Q: A glutamate sits on a loop beside a largely hydrophobic sheet in our target, a cupin type-2 domain-containing protein from Pseudomonadota. The binder is a 64-residue miniprotein.

The target sequence: MPISFLHSKGTEAPIKIPAIGLDLFVRMPPAASSGEFCFIETINAPGAGPPRHRHREAEIFRVIEGRYLYEADGRRFYAEAGDVVSIPGGVEHGFCNVTDKPARQYILMAPALDAAAFFTELAGVMHNGIPDQAALNAFGLKWHVEFLGPPVNSNDQPTA

The starting binder: MKYPYDFESMTTEEALRVVRRLAPIFSALLGIETDEEIEVLLNFFNNGYGVPKEIFERYLRERR

Folding the sequences together gives this model.
């Protein structure tokens, strides 16, 4: 099964979701891996992160720049440039950039998500900010994602 | 959730073939180098694909 791959030289426009301070690049879409995984890169604005959520896809993160506060399965911990984080599928999780500068990470998801379609549609749902829970639930039902709470608060502390 | 593979129904040889193909790719994409980083990758294969840890450990022994 062949792998196909196209590097962005940094000129590719990101998918932007201002409501959650996200710029996102699809580095390997599902077609490039025959549905086995997808690979994305994110730039997160200071203090920003997604709502807490849960989905079947497992994720492995590589922090490239900055520092994040992750929350997964009730535990909170920092991860900084050079760190690698693996979060099982089915686990409630979130993260936020805890610095005053943009933070950057790679994310590999398995099985593959059509990240271009998912995040483009999410950008539409969030065009006026994070919408109410009913709107998030409707989007989540389509994409098999549960939105379970607000974003991780950048002022929260790691758990003991 | 063992998508896209059902490792419970695979032989050891079939499972190793998948790990041999994907592990170098994921290592290259994520820049996995140290033993500690390899352990996180092992956990990802277990958690994301359901690969038994013994299979990944066998793959690691073969690399030497």
């Amino acid at each position: 099964m062949p792998i196909s791959f196209l590097h962005s030289k940094g000129t590719e426009a990101p998918i932007k979701i201002p409501a959650i301070g996200l710029d996102l690049f699809v580095r390997m879409p599902p077609a490039a891996s025959s549905g086995e995984f997808c690979f994305i890169e994110t730039i997160n604005a200071p203090g920003a992160g997604p709502p807490r959520h849960r989905h079947r896809e497992a994720e492995i993160f590589r922090v490239i720049e900055g520092r994040y506060l992750y929350e997964a399965d009730g535990r909170r911990f920092y991860a900084e440039a050079g760190d690698v984080v693996s979060i099982p599928g089915g686990v409630e999780h979130g993260f936020c950039n805890v610095t005053d500068k943009p933070a950057r990470q790679y994310i590999l998801m398995a099985p593959a998500l059509d990240a271009a379609a998912f995040f483009t549609e999410l950008a539409g749902v969030m065009h006026n900010g994070i919408p109410d829970q009913a709107a998030l639930n409707a989007f989540g039902l389509k994409w098999h994602v549960e939105f379970l709470g607000p974003p991780v608060n950048s002022n929260d502390q790691p758990t003991a | 959730m063992k998508y896209p593979y059902d490792f419970e129904s695979m032989t050891t040889e079939e499972a190793l073939r998948v790990v041999r193909r994907l592990a170098p790719i994921f290592s290259a994409l994520l820049g996995i180098e140290t033993d500690e980083e390899i352990e996180v990758l092992l956990n990802f294969f277990n958690n994301g694909y359901g690969v038994p840890k013994e299979i990944f450990e066998r793959y690691l022994r073969e690399r030497r």

How do they meet?

A: That glutamate, target E36, meets binder Y5 and R21. The binder's first two helices cover target F37, I60, V84 and L108, while binder E37 pairs with target R62. All structures and binding effects here are a model's estimates, with nothing measured. Each trial alters the template, the best design so far.

Q: Trial 1 is Y3R/L22Q/L41N. Binder Y3 rests on target P111, L22 grazes target E36 and F37, and L41 grazes target I60. Is the prediction a gain, a loss or neutral?

A: A loss. N41 meets target I60 and hydrogen-bonds to S86, but R3 finds no steady partner and Q22 only brushes E36. The binder shifts, and target R62 loses its bonds to binder G31 and E37, which may outweigh the new hydrogen bond.

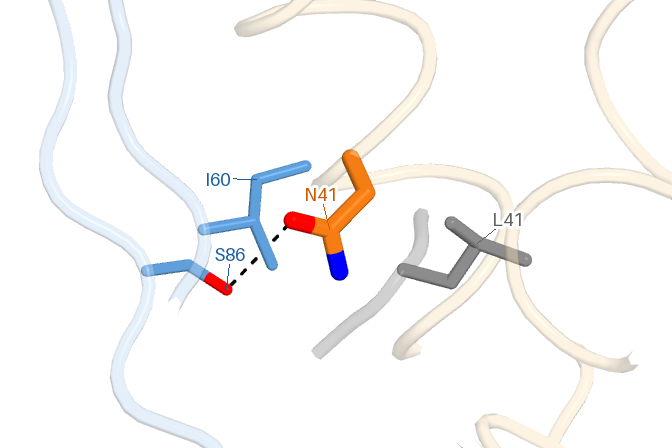
L41N beside target I60 and S86, with the old side chain gray, the new one orange and target residues blue. Dashes in these pictures mark polar contacts in a single prediction; the description keeps to bonds found in a majority of the models.

Q: Trial 2 is P4Y/L30Y/I32M/F44L. Binder P4 touches target E36 and I32 touches V84. Binder L30 lies on target I60 and L108, its backbone bonded to R62, while F44 spans target A58 to I60, L108 and A110. How is it predicted to fare?

A: Far worse, with no reliable placement on the target. Tyrosine may crowd position 30, while leucine may underfill the space F44 occupies.

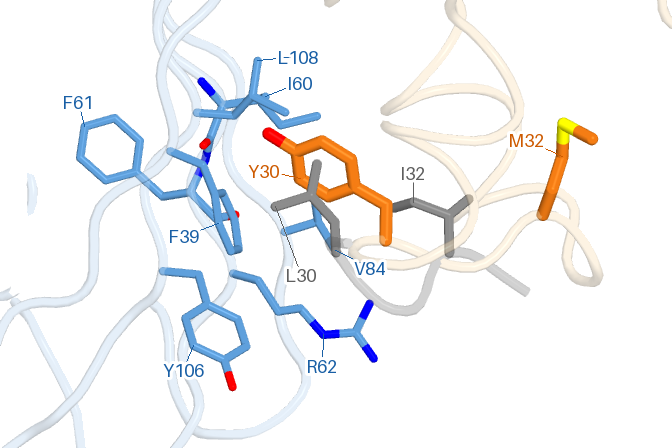
L30Y and I32M laid onto the earlier pose, near target I60, R62, V84 and L108.

Q: Trial 3 is P4R/L30W/G31D/Y49M, changing P4 and L30 again. Binder G31 bonds through its backbone to target R62, and Y49 bonds to the backbone of target E36 and touches A110. Is stronger binding expected?

A: No, it is expected to weaken greatly, and the arrangement is uncertain. Tryptophan may be too large at 30, and the turn at 31 may need glycine's freedom.

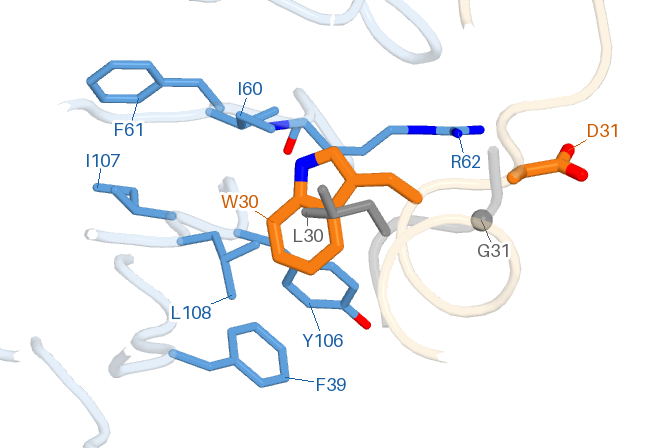
L30W and G31D near target I60, R62 and L108.

Q: Trial 4 is L29V/I32F/E37Q/G48L. Binder L29 sits against target M28, F37 and F39, and I32 against V84. Binder E37 touches V84 too and forms the R62 salt bridge, while G48 skims target A58 and A110. Which label does the model give?

A: A large loss, without a dependable docking. Glutamine lacks the charge for the salt bridge, and valine has less reach than leucine, so either could contribute.

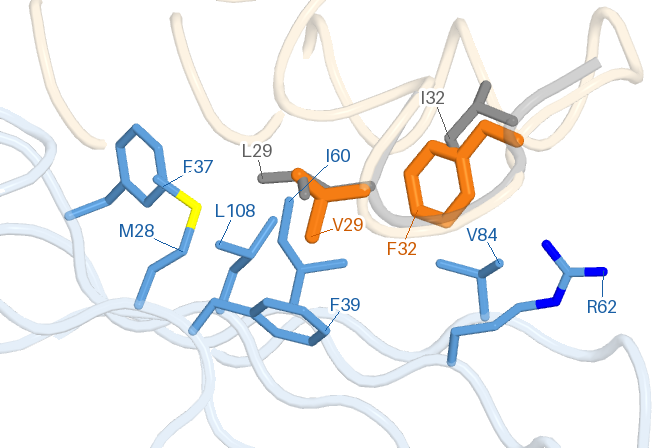
L29V and I32F near target M28, F37, F39 and V84.

Q: Trial 5 is R17E/F26K/E39R. Binder F26 leans on target F37 and L108; the other two have no lasting contact. How does it compare with the template?

A: It is predicted to do much worse, and no clear binding mode emerges. Lysine's charge against a nonpolar patch is the likeliest cause, though the charge reversals could also matter.

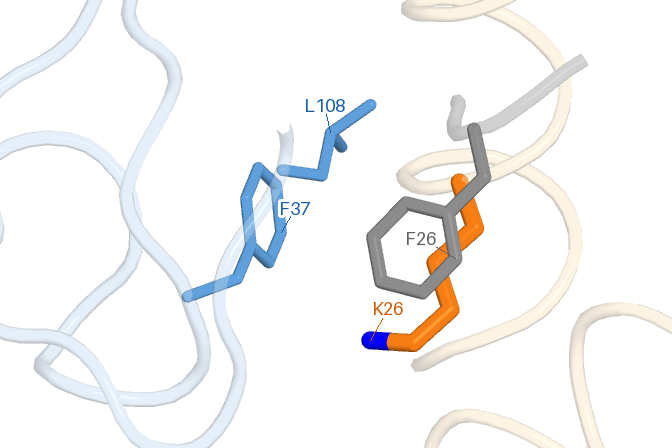
F26K near target F37 and L108.

Q: Trial 6 is R21Y/V40F/N43H/Y49W. Binder R21 forms a salt bridge with target E36, V40 touches target V84 and S86, N43 brushes S86, and Y49 meets E36 and A110. Does computed binding strengthen?

A: No, it drops sharply, and the model cannot settle the complex. The salt bridge is no longer possible, and the larger rings may crowd the interface.

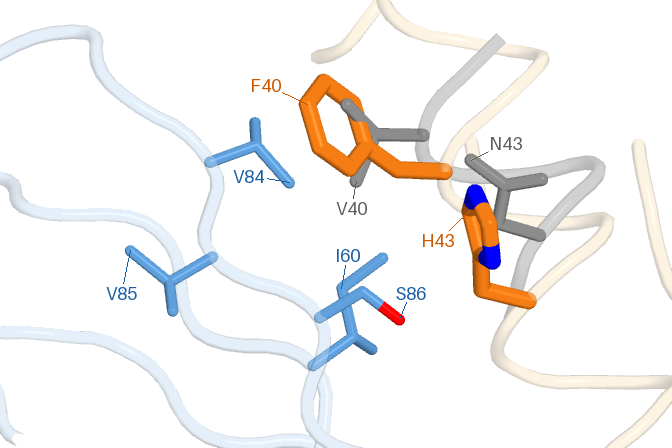
V40F and N43H near target V84 and S86.

Q: Trial 7 is R17A/L42M/N43S/Y49F. Binder R17 and L42 have no steady partner, N43 brushes target S86, and Y49 bonds to target E36 and touches A110. Gain, loss or neutral?

A: A predicted gain, making this the template. F49 keeps target A110 but has no hydroxyl to bond with E36, so that bond appears dispensable. S43 still brushes S86, and A17 and M42 stay clear of the target. These contacts do not explain the improvement.

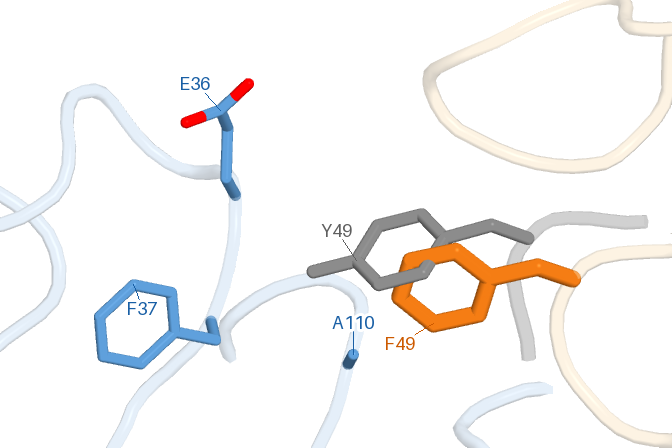
Y49F beside target E36, F37 and A110.

Q: Trial 8 is R21S/F26L/L30V/L41A. Binder R21 pairs with target E36, F26 covers target F37 and L108, L30 meets I60, L108 and R62, and L41 grazes I60. How does it fare?

A: Far worse in the prediction, with no trustworthy pose. Every side chain shrinks, plausibly leaving hydrophobic gaps as well as removing the salt bridge.

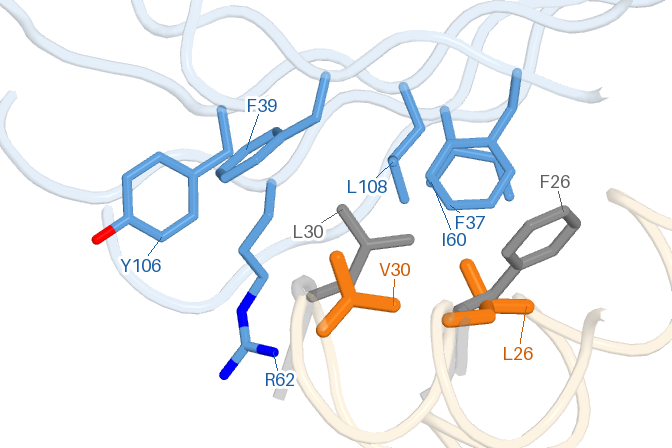
L30V and F26L near target F37, I60 and L108.

Q: Trial 9 is P4K/L22M/F26S/L41H. In this template, binder P4 touches target P111, L22 touches F37, F26 covers F37 and L108, and L41 grazes I60. Should it bind more tightly?

A: No, predicted binding is much weaker. K4 forms a salt bridge with target E36, M22 also meets E36, and H41 still grazes I60. But S26 hardly reaches F37 and L108, suggesting that an extra charge pair cannot replace hydrophobic cover.

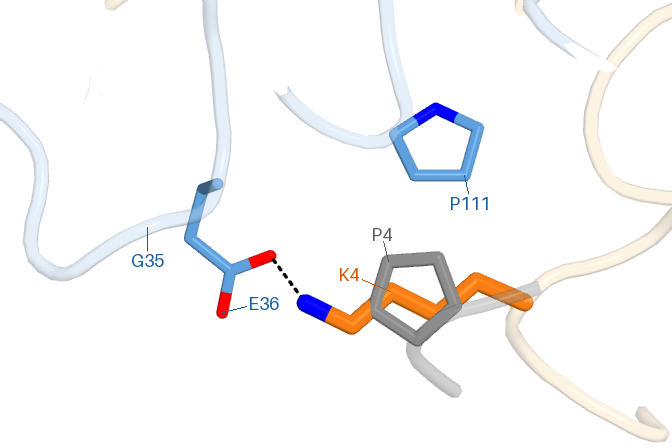
P4K beside target G35, E36 and P111.

Q: Trial 10 is Y3F/Y5G/L30M/I32S. Binder Y3 rests on target A110 and P111, and Y5 lies against target E36 and hydrogen-bonds to it. Binder L30 and I32 cover the target's I60, L108 and V84. What is the predicted label?

A: A heavy loss, with the binder's position unresolved. Glycine removes the side chain that holds E36, and serine offers V84 little nonpolar surface. Methionine at 30 cannot be judged separately.

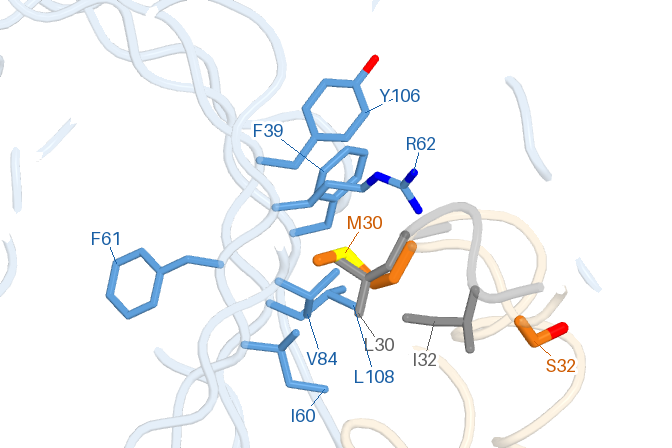
L30M and I32S near target I60, R62, V84 and L108.

Q: Trial 11 is K2E/Y3Q/L29F/L41R. Binder K2 brushes target R56, Y3 meets A110 and P111, L29 nestles among target F5, M28, F37 and F39, and L41 grazes I60. How does the model rate it?

A: Far below the template, and it finds no convincing fit. Phenylalanine may not fit the leucine's niche, and arginine brings charge close to nonpolar target I60.

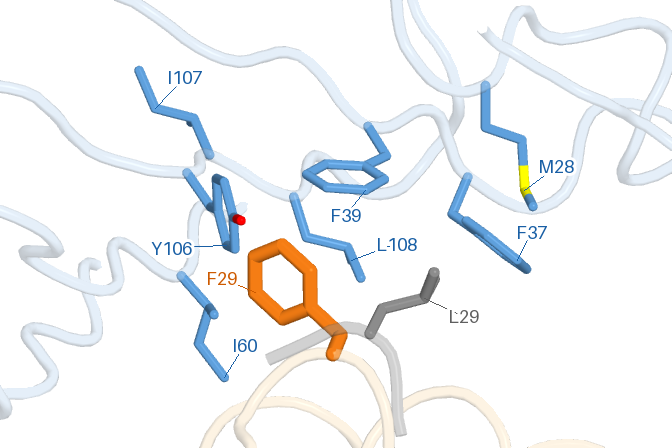
L29F near target M28, F37 and F39.

Q: Trial 12 is P4F/R21Y/I25Y/F44Q. Binder P4 touches target P111, R21 pairs with E36, I25 touches F37, and F44 spans target A58 to I60 and L108. Does stronger binding result?

A: No, the forecast is far weaker binding and an uncertain orientation. Swapping a broad ring for a polar amide at 44 probably hurts, as may losing the charge at 21.

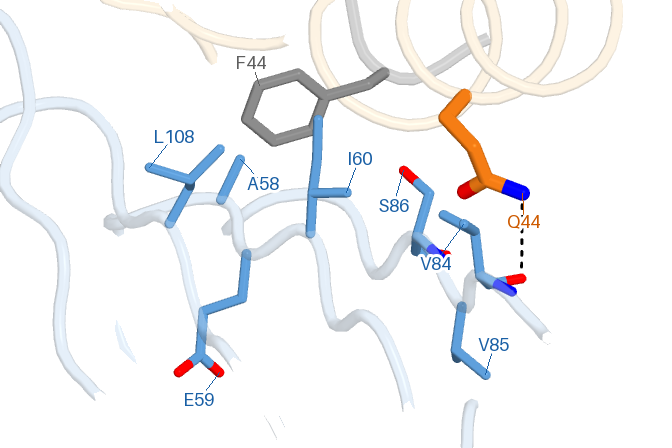
F44Q near target A58, E59, I60 and L108.

Q: Trial 13 is M1P/P4L/F26I. Binder M1 has no steady contact in this template, P4 touches target P111, and F26 covers target F37 and L108. How would you label it?

A: A computed gain, and it becomes the template. P1 makes a backbone hydrogen bond with target R56, L4 lies against E36, and I26 keeps F37 and L108. Binder L22 and F49 also settle against E36, and F44 reaches A110, although binder Y3, I25 and L30 lose target P111, F37 and L108 respectively. A closer fit around the E36 loop may be responsible, but no single substitution can take the credit.

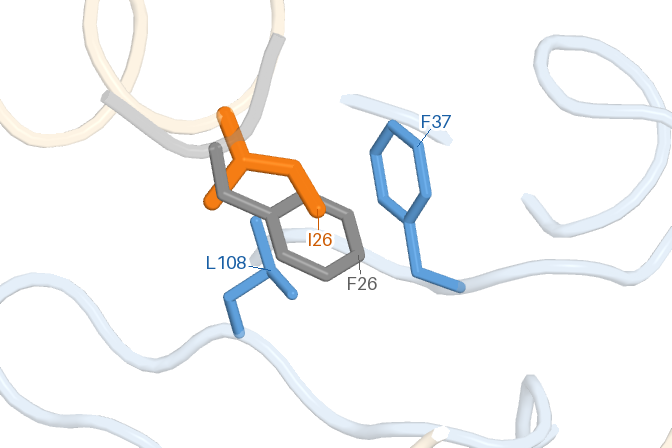
F26I beside target F37 and L108.

Q: Trial 14 is P1M/I26F/S43N/R58E. Binder P1 bonds to target R56, I26 touches F37 and L108, S43 brushes S86, and R58 has no steady partner. How does it compare?

A: It is predicted to fare worse. M1 touches target R56 and G89 without the backbone bond. F26 and N43 keep their predecessors' partners, E58 has none, and binder L30 regains target L108. The lost hydrogen bond may matter, though it is not tested alone.

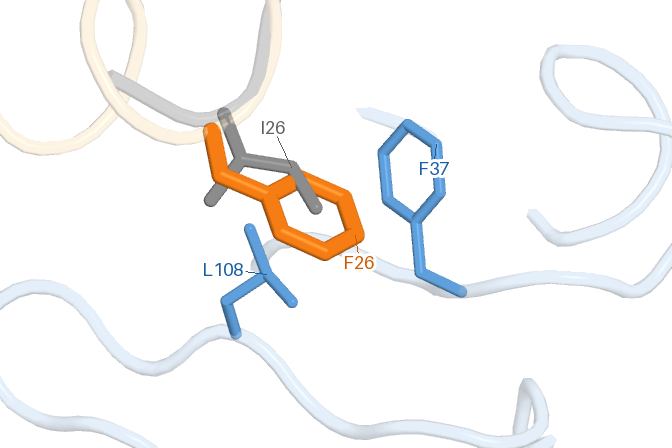
I26F beside target F37 and L108.

Q: Trial 15 is Y5W/R21S/L22S/L41S. Binder Y5, R21 and L22 all engage target E36, and L41 grazes target I60. Is binding expected to improve?

A: No, it is expected to fall steeply, with no secure placement. Much of the grip on E36 changes at once, and serines in place of leucines may also destabilize the binder's helices.

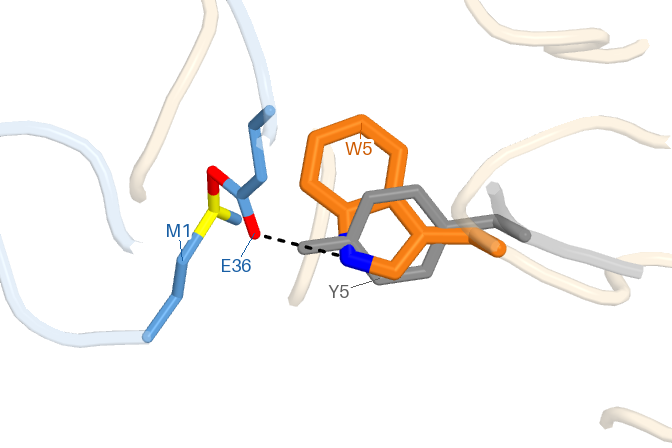
Y5W near target M1 and E36.

Q: Trial 16 is Y5H/F44H/N47Y/F49H. Binder Y5 holds target E36, F44 spans A58 to I60, L108 and A110, N47 touches P88, and F49 meets E36 and A110. Gain, loss or neutral?

A: A large predicted loss, leaving the docking in doubt. Histidine keeps a ring but is smaller and more polar than phenylalanine, which probably suits the surface around target L108 and A110 poorly.

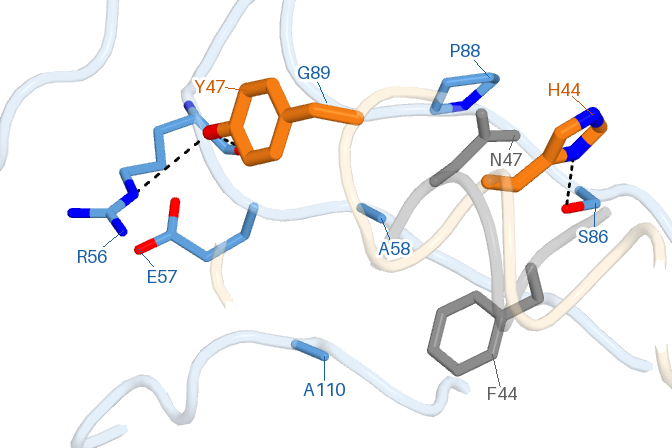
F44H and N47Y near target A58, P88 and A110.

Q: Trial 17 is V40F/L41I/N47Y. Binder V40 sits on target V84 and S86, L41 grazes I60, and N47 touches P88. How is it expected to fare?

A: Worse. F40 keeps target V84 but loses S86, while I41 and Y47 keep the old partners. Binder F49 gains target F37, but binder E37 leaves V84. The bulkier ring at 40 may sit less snugly on this strand.

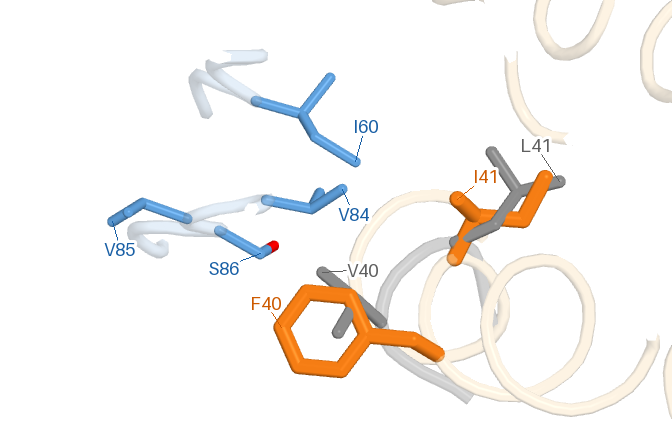
V40F and L41I beside target I60, V84 and S86.

Q: Trial 18 is F45L/F56L/R58E/E62R. None of these binder residues touches the target steadily. Does it bring stronger binding?

A: Yes, stronger binding is predicted, and the substitutions are kept. The new residues also stay clear of the target. Elsewhere, binder K2 gains a backbone bond to target R56, and I25 and F49 gain target F37, while binder I26 loses F37 and I32 loses V84. The effect is presumably indirect, perhaps through the packing of the binder's own helices. R58E also appears in the weaker trial 14, so it is no guarantee by itself.

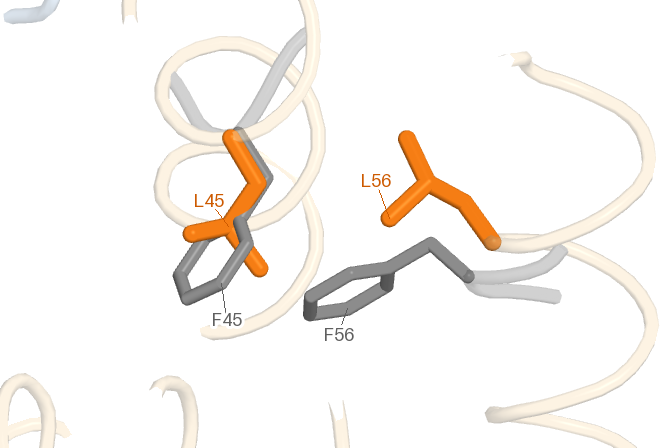
F45L and F56L, with no target residue close enough to be drawn.

Q: Which design is best overall?

A: That of trial 18, which also carries the substitutions of trials 7 and 13. It is predicted to be far better than the start, with a confidently modelled interface.

Its sequence: PKYLYDFESMTTEEALAVVRRLAPIISALLGIETDEEIEVLMSFLNNGFGVPKEILEEYLRRRR

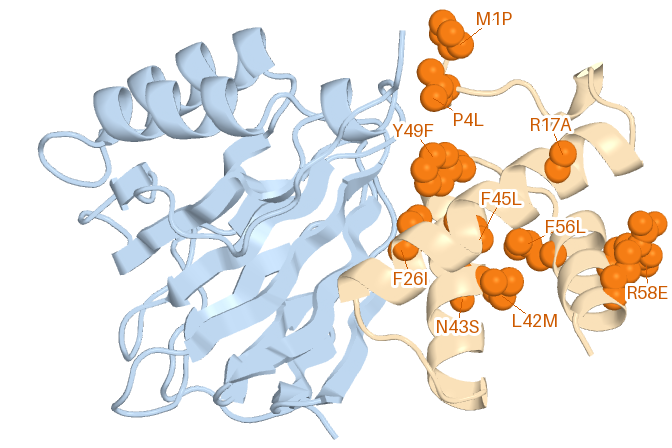
The whole final complex, with the target pale blue, the binder pale orange and side chains that differ from the start as orange spheres.

Q: What does this target want from a binder?

A: The predictions favor a well-fitted hydrophobic center. Binder L29 meets target M28, F37 and F39, L30 meets I60, and the ring of F44 spans A58 to I60 and L108 to A110. Around them, they favor isoleucine at 25 and 26 for target F37 and L108, a compact valine at 40 for V84 and S86, and phenylalanine at 49 for F37 and A110.

At the rim, they favor polar partners. Target E36 takes a salt bridge from binder R21 and a hydrogen bond from Y5, flanked by L4 and L22. Target R62 pairs with binder E37 and the backbone at 30 and 31, and target R56 with the backbone of binder P1 and K2.

They disfavor polar side chains at binder 26 and 44, resizing the leucines at 29 and 30, added bulk at 40, and removing the salt bridges to target E36 and R62. Since substitutions always come in groups, each of these preferences is an inference.